# Side-chain substitutions in a minibinder against a BrnT family toxin

An arginine on a surface loop was the most distinctive residue of this site on a BrnT family toxin from Chroococcales, with both helix and loop residues of a 66-residue minibinder gathered around it. All structures and binding effects here were computed, not measured, and may be mistaken.

Target sequence: MEFEWDIDKNKANQKKHKISFEEAAEIFPYPTYEIVDTRIDYGEIRYIAIGSNSQLTIMTVVYTETEGRLRLISARRANTKEQELHYDYRT

Starting binder: NIRVELSKEEKAKIKKFKKILNKKIKEKGIDKEEFYEKLFDEGINFLLIYEPSNAKKILKILDKFQ

In silico complex, binder last:
Amino acid sequence: MEFEWDIDKNKANQKKHKISFEEAAEIFPYPTYEIVDTRIDYGEIRYIAIGSNSQLTIMTVVYTETEGRLRLISARRANTKEQELHYDYRT
Amino acid sequence: NIRVELSKEEKAKIKKFKKILNKKIKEKGIDKEEFYEKLFDEGINFLLIYEPSNAKKILKILDKFQ
Repeated sequence: MEFEWDIDKNKANQKKHKISFEEAAEIFPYPTYEIVDTRIDYGEIRYIAIGSNSQLTIMTVVYTETEGRLRLISARRANTKEQELHYDYRT
Repeated sequence: NIRVELSKEEKAKIKKFKKILNKKIKEKGIDKEEFYEKLFDEGINFLLIYEPSNAKKILKILDKFQ
């Protein structure tokens, strides 16, 4: 599983959310609850994924997939409702 | 990974709210992508964007957005 991202977006995300894209990538080896991101027409298919890493940090990650690579766009800790959705579908 | 398909009802509610929201965004002359990014940053769950409590928060954020 290969990841990519814009370095400046990763820095901005760390400043805003205290989450690096390196950390956000940790959710993808585990089950995720995902939908297609239809907020706007991005000209590509984007997903909003809710998942956890091995340390049980639950994150919400916006990403797209191109040529077998996952490009990370935004990431933050999941809010309470998102954590409930992730928990309900994980079990 | 579980990619969830929203129900027809959920999709319709989201679409209806987005039409209203996008009209307001355009009226204020603000960037749509920047605004939706702000909603994500504020912890707004897009899956439930149409729920009254979320709708109220979104409109408050819109009122204050530059």

The binder's N-terminal strand paired with target T32 and E34. Its second helix ran past target R39, the loop arginine, and set F40 against the target's sheet, while the following loop approached the target's C-terminal helix. Each variant was compared with the template, meaning the best design so far. Substitutions always refer to the binder.

## R3A and F46Y

R3A with F46Y was predicted to weaken binding. In the binder's strand, R3 had formed a salt bridge with target E34 and hydrogen bonds to target Y47 and Y63, whereas alanine hardly reached the surface. Tyrosine also lost the packing of loop residue F46 on target T38 and R39, so either substitution could have been responsible.

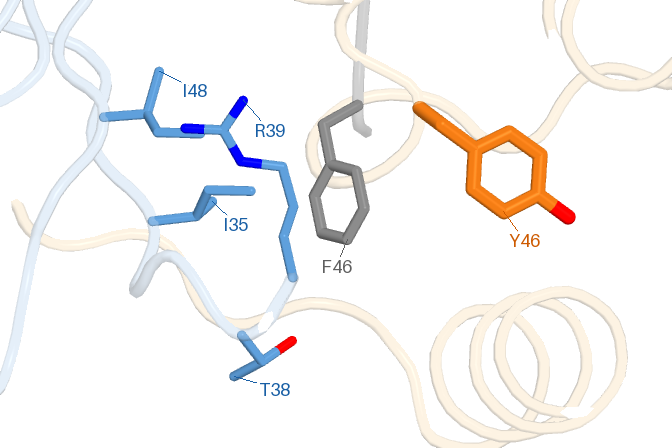
F46Y near target T38 and R39, with the old side chain gray, the new one orange and target residues blue. Here and below, any dashes link polar atoms that lie close in one sampled model; only those that persist from model to model count as bonds in the text.

## I20K and L47D

The I20K/L47D variant was predicted to bind about as well as the template, which was kept. Position 20, in the first helix, made no lasting contact either way. Loop residue L47 had packed on target Y33 and I35; aspartate instead hydrogen-bonded to target T38 and the R39 backbone. Those bonds may have offset the lost packing and the like charge of nearby target D37.

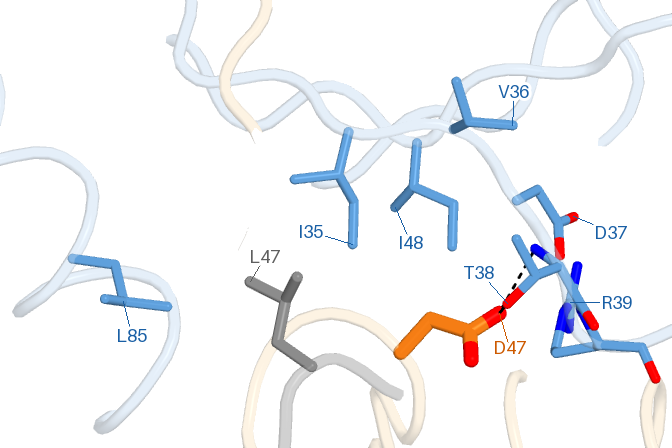
L47D among target I35, D37, T38 and R39.

## K18D and F46L

The modelled interaction suffered with K18D and F46L. From the first helix, K18 had hydrogen-bonded to the target T38 backbone and lain against target R39, which the short aspartate only grazed. Leucine traded F46's packing for contact with target I48 and a backbone hydrogen bond to target R39, while binder Y36 lost its own bond to that arginine.

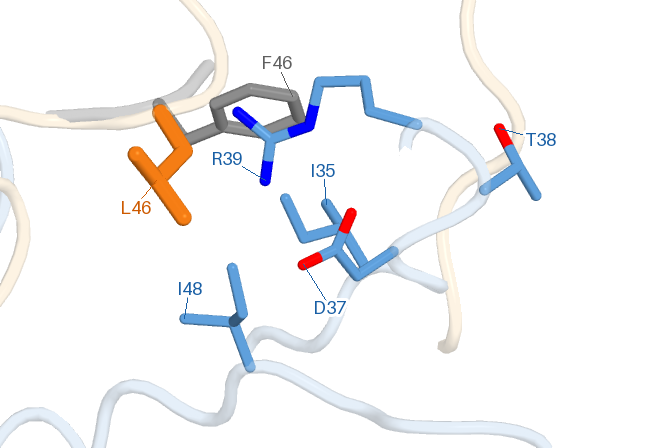
F46L near target T38, R39 and I48.

## E37F and D41K

Predicted affinity declined sharply with E37F and D41K, and the binder could not be placed reliably. Both original second-helix acids had formed salt bridges with target K16, and D41 had also hydrogen-bonded to target H17. Removing both and facing lysine with lysine probably spoiled the charge match.

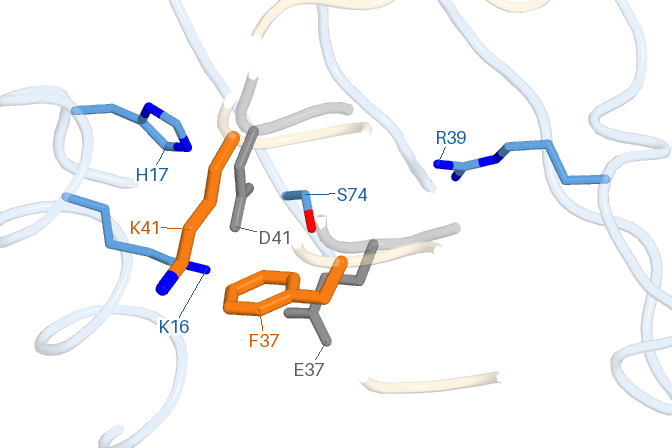
D41K and E37F near target K16 and H17, with the variant laid onto the earlier pose.

## I2K and K18M

Against the template, the computed hold of I2K/K18M was looser. Lysine preserved I2's strand pairing and its packing on target Y89. Methionine still lay on target R39 but, lacking an amino group, lost K18's hydrogen bond to the target T38 backbone. That loss may have mattered, although binder R3 also dropped its bond to target Y47.

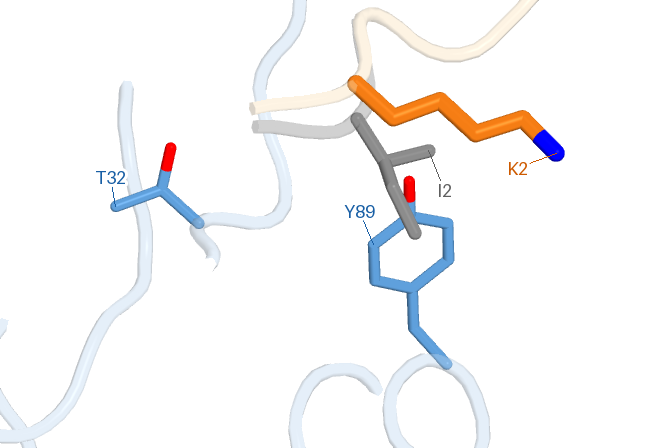
I2K beside target T32 and Y89.

## E33D and Y36W

With E33D and Y36W in the second helix, predicted affinity fell steeply. The shorter acid largely withdrew from target I40. Tryptophan packed on target R39 and I40 as tyrosine had, but the backbone hydrogen bond to R39 disappeared, suggesting that the larger ring fitted this loop differently.

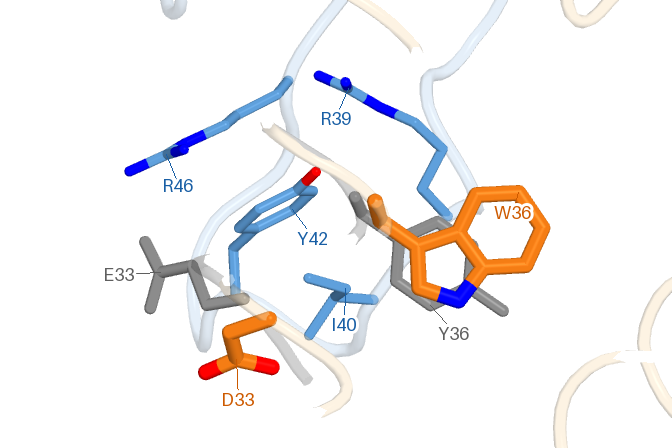
Y36W and E33D near target R39, I40, Y42 and R46.

## K32L and Y36D

K32L with Y36D was predicted to weaken binding greatly. Leucine retained K32's packing on target I40. Aspartate gained a salt bridge with target R39 but gave up the tyrosine's packing and backbone hydrogen bond. An exposed charge pair was probably poor compensation for a ring covering the loop.

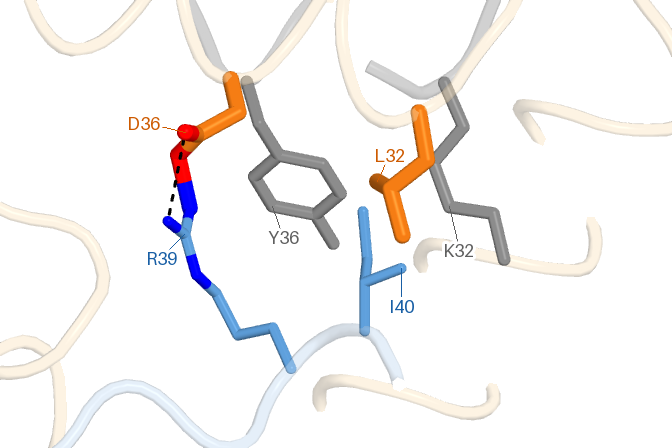
Y36D and K32L beside target R39 and I40.

## R3S and N45S

The R3S/N45S variant was a weaker binder than the template in the predictions. Serine was too short to reproduce R3's bonds to target E34, Y47 and Y63. In the binder's loop, the other serine only brushed target E82, where N45 had packed. Both substitutions removed contact, so their effects could not be separated.

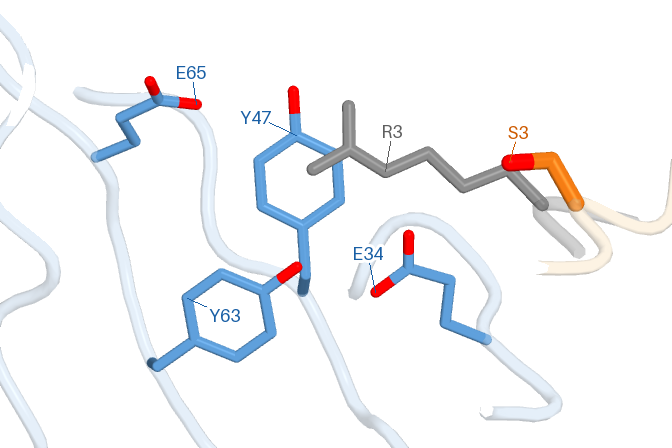
R3S facing target E34, Y47, Y63 and E65.

## N1S and G43L

The computed interaction suffered badly with N1S and G43L, leaving no trustworthy binding arrangement. N1 had hydrogen-bonded to target T32, and the G43 backbone to target N79. Glycine allows turns that leucine resists, so a distorted binder loop was one plausible cause.

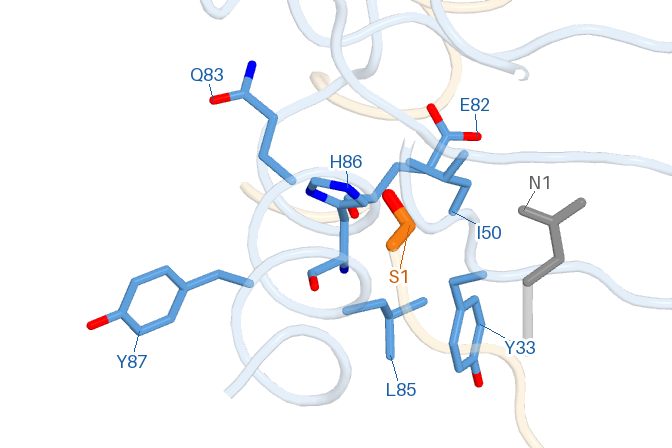
N1S with target Y33, E82, L85 and H86, the variant laid onto the earlier pose.

## E37D and K38Y

Predicted affinity improved with E37D and K38Y, and this variant became the template. The shorter second-helix acid lost its salt bridge with target K16 and just grazed target R39, while position 38 made no stable contact before or after. Binder L47 gained packing on target D37 and R39, and binder L48 shifted from target K81 to L85. The loop may have settled better, but the substituted residues' own contacts did not explain the gain.

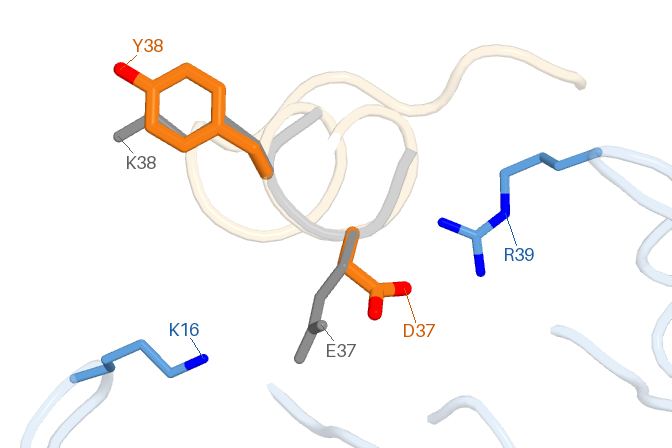
E37D and K38Y near target K16 and R39.

## E33W and I44Y

The predicted hold of E33W/I44Y was far looser than the new template's, and its position was uncertain. Binder E33 had packed on target I40 and Y42, while loop residue I44 had scarcely met target R76. The bulky rings may have crowded the interface or disturbed the binder's fold.

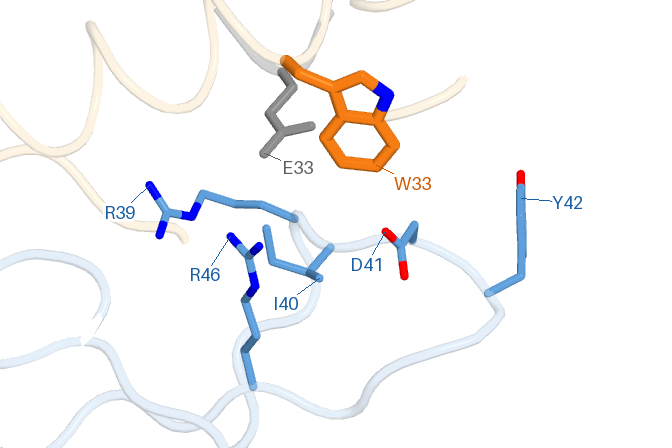
E33W near target I40, Y42 and R46.

## D37N and L48D

When D37N and L48D were introduced, computed affinity dropped heavily. Asparagine lost only a marginal contact with target R39. Loop residue L48, however, had packed on target Y33, I35 and L85, and aspartate left that hydrophobic patch, barely reaching target K81. This seemed the likelier cause.

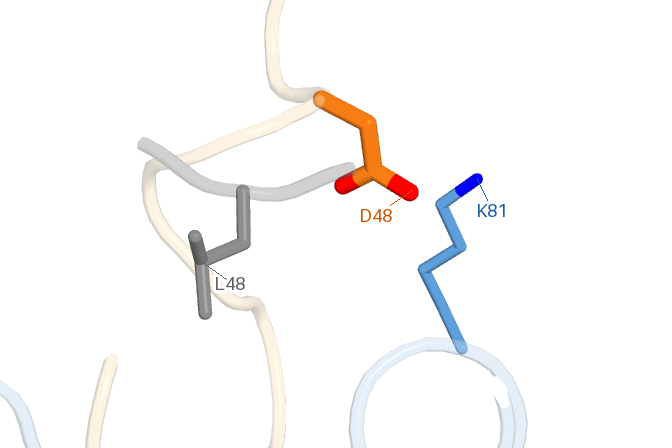
L48D near target K81, with the old binder laid onto the new pose.

## N45T and L47G

N45T with L47G was predicted to reduce binding. Threonine still packed on target E82, but hydrogen-bonded to target N79 instead. Glycine removed L47's packing on target I35, D37 and R39 and probably made the loop more flexible. Binder K18 and F46 also lost contacts with target R39.

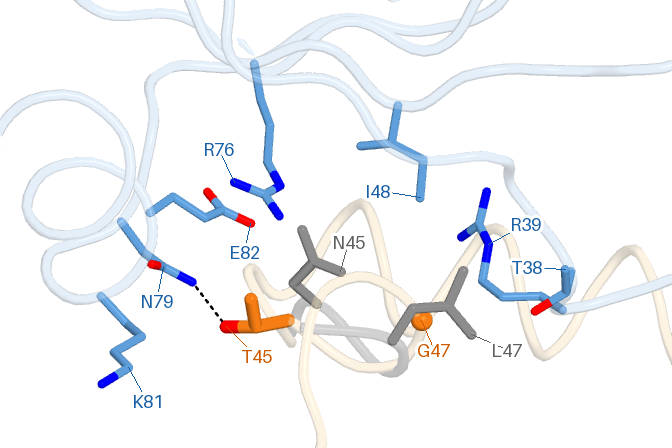
N45T and L47G among target R39, N79, K81 and E82.

## K18Q and N45R

The K18Q/N45R variant was a much weaker predicted binder, with no dependable placement. In the template, K18 had hydrogen-bonded to the backbone of target T38 and R39, and N45 to target E82. Arginine might have paired with that glutamate, but its length and the nearby target R76 and K81 could have worked against it.

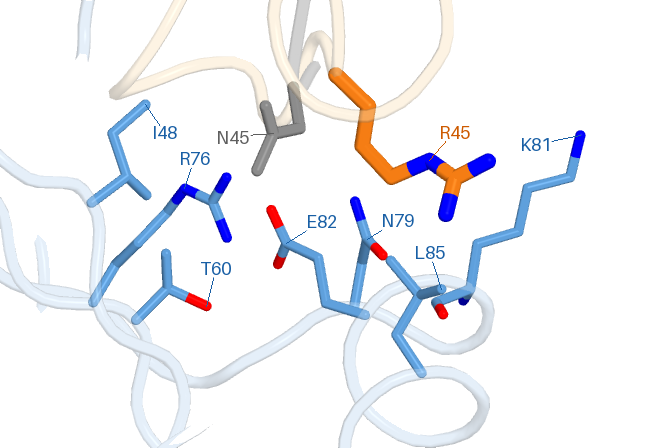
N45R near target R76, K81 and E82.

## F40V and L47F

The modelled interaction suffered severely with F40V and L47F, and no convincing complex emerged. Binder F40 had packed across target T60, V62, S74, A75 and R76, a surface that valine was probably too small to cover. Phenylalanine may also have crowded L47's place between target I35 and R39.

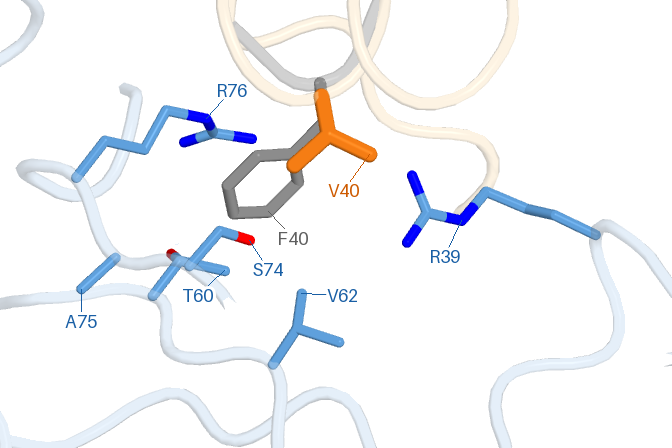
F40V over target T60, V62, S74 and R76, with the variant laid onto the earlier pose.

## N1H and R3I

Predicted affinity with N1H and R3I showed little departure from the template, which was retained. Isoleucine lost R3's salt bridges and hydrogen bonds but, unlike alanine or serine, kept packing on target E34 and Y47. Histidine still hydrogen-bonded to target T32 and added bonds to target E34 and the F28 backbone. Retained packing, the new bonds or both may have compensated.

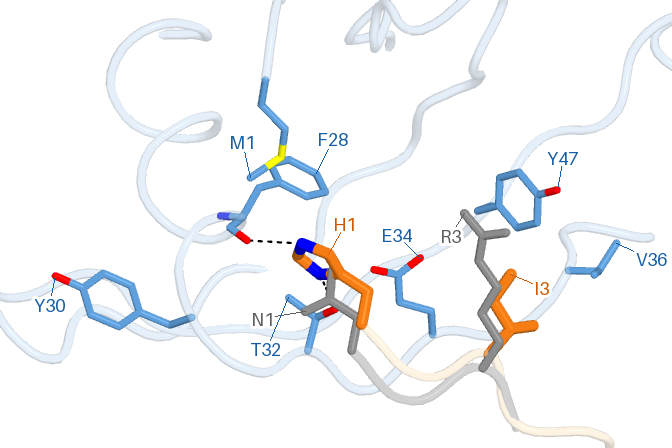
N1H and R3I near target F28, T32, E34 and Y47.

## F40L and L47D

The F40L/L47D variant's computed hold was much looser. Leucine kept the backbone hydrogen bond to target R76 but left F40's patch on the sheet for target R39. This time aspartate 47 made no lasting contact. Since L47D had been tolerated in an earlier pairing, losing the ring seemed the main cost, though the template had changed since.

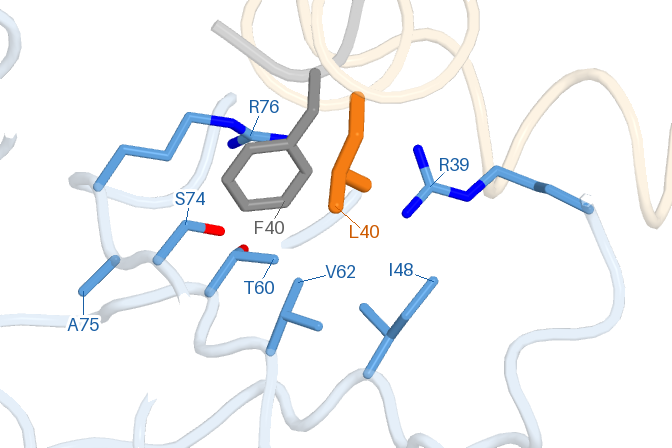
F40L near target R39, T60, V62 and R76.

## N54D and F65Y

With N54D and F65Y, predicted affinity rose, and both were carried into the template. In the third helix, N54 had only skimmed target K81, whereas aspartate formed a salt bridge with it. Position 65 stayed off the interface. The charge pair was the natural explanation, although it was never tested alone.

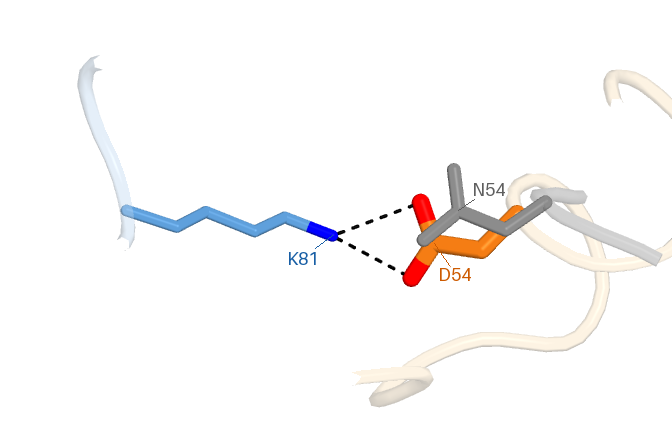
N54D beside target K81.

## L47D and K64N

L47D with K64N was predicted to weaken binding. Aspartate hydrogen-bonded to target T38 and still touched target I35, but lost leucine's packing on target R39 and sat near the like-charged target D37. Third-helix position 64 made no stable contact either way. With L47 now packed on the arginine, the exchange may have cost more than in the starting design.

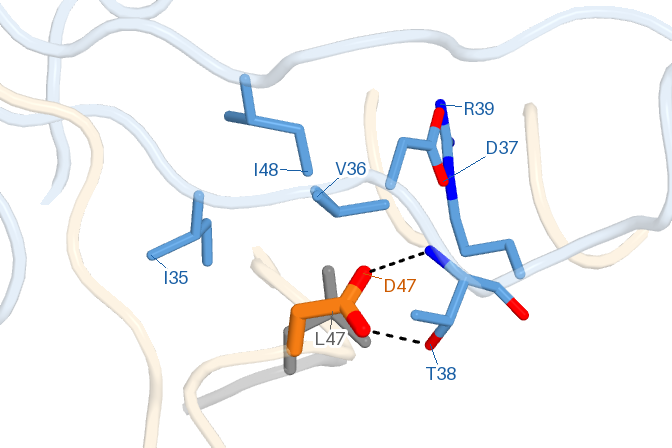
L47D among target I35, D37, T38 and R39.

## What the target favored

The best design carried E37D, K38Y, N54D and F65Y. It was predicted to bind far better than the start, with a confidently modelled interface.

Final binder: NIRVELSKEEKAKIKKFKKILNKKIKEKGIDKEEFYDYLFDEGINFLLIYEPSDAKKILKILDKYQ

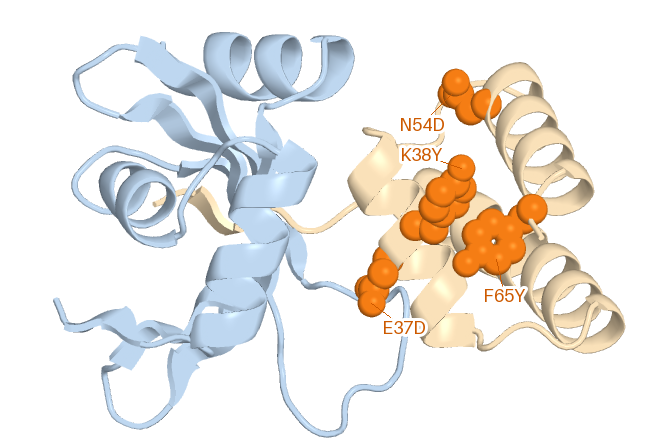
The final complex, with the target pale blue, the binder pale orange and side chains differing from the start as orange spheres.

Because substitutions came in pairs, the preferences of individual positions remained inferences. The predictions favored phenylalanine at binder position 40 on the target's sheet, with binder K18, Y36, F46 and L47 supplying packing and hydrogen bonds around target R39. The N-terminal strand paired with the target's, and position 3 suited a side chain large enough to pack on target Y47.

In the binder's loop, the predictions favored glycine at 43, asparagine at 45 and a hydrophobic residue at 48. Acids suited positions 41 and 54, opposite target K16 and K81. They argued against shrinking F40, enlarging Y36, adding bulk at 33, 43 or 44, placing a positive charge opposite target K16, and exchanging well-packed side chains for aspartate, even where a new polar contact formed.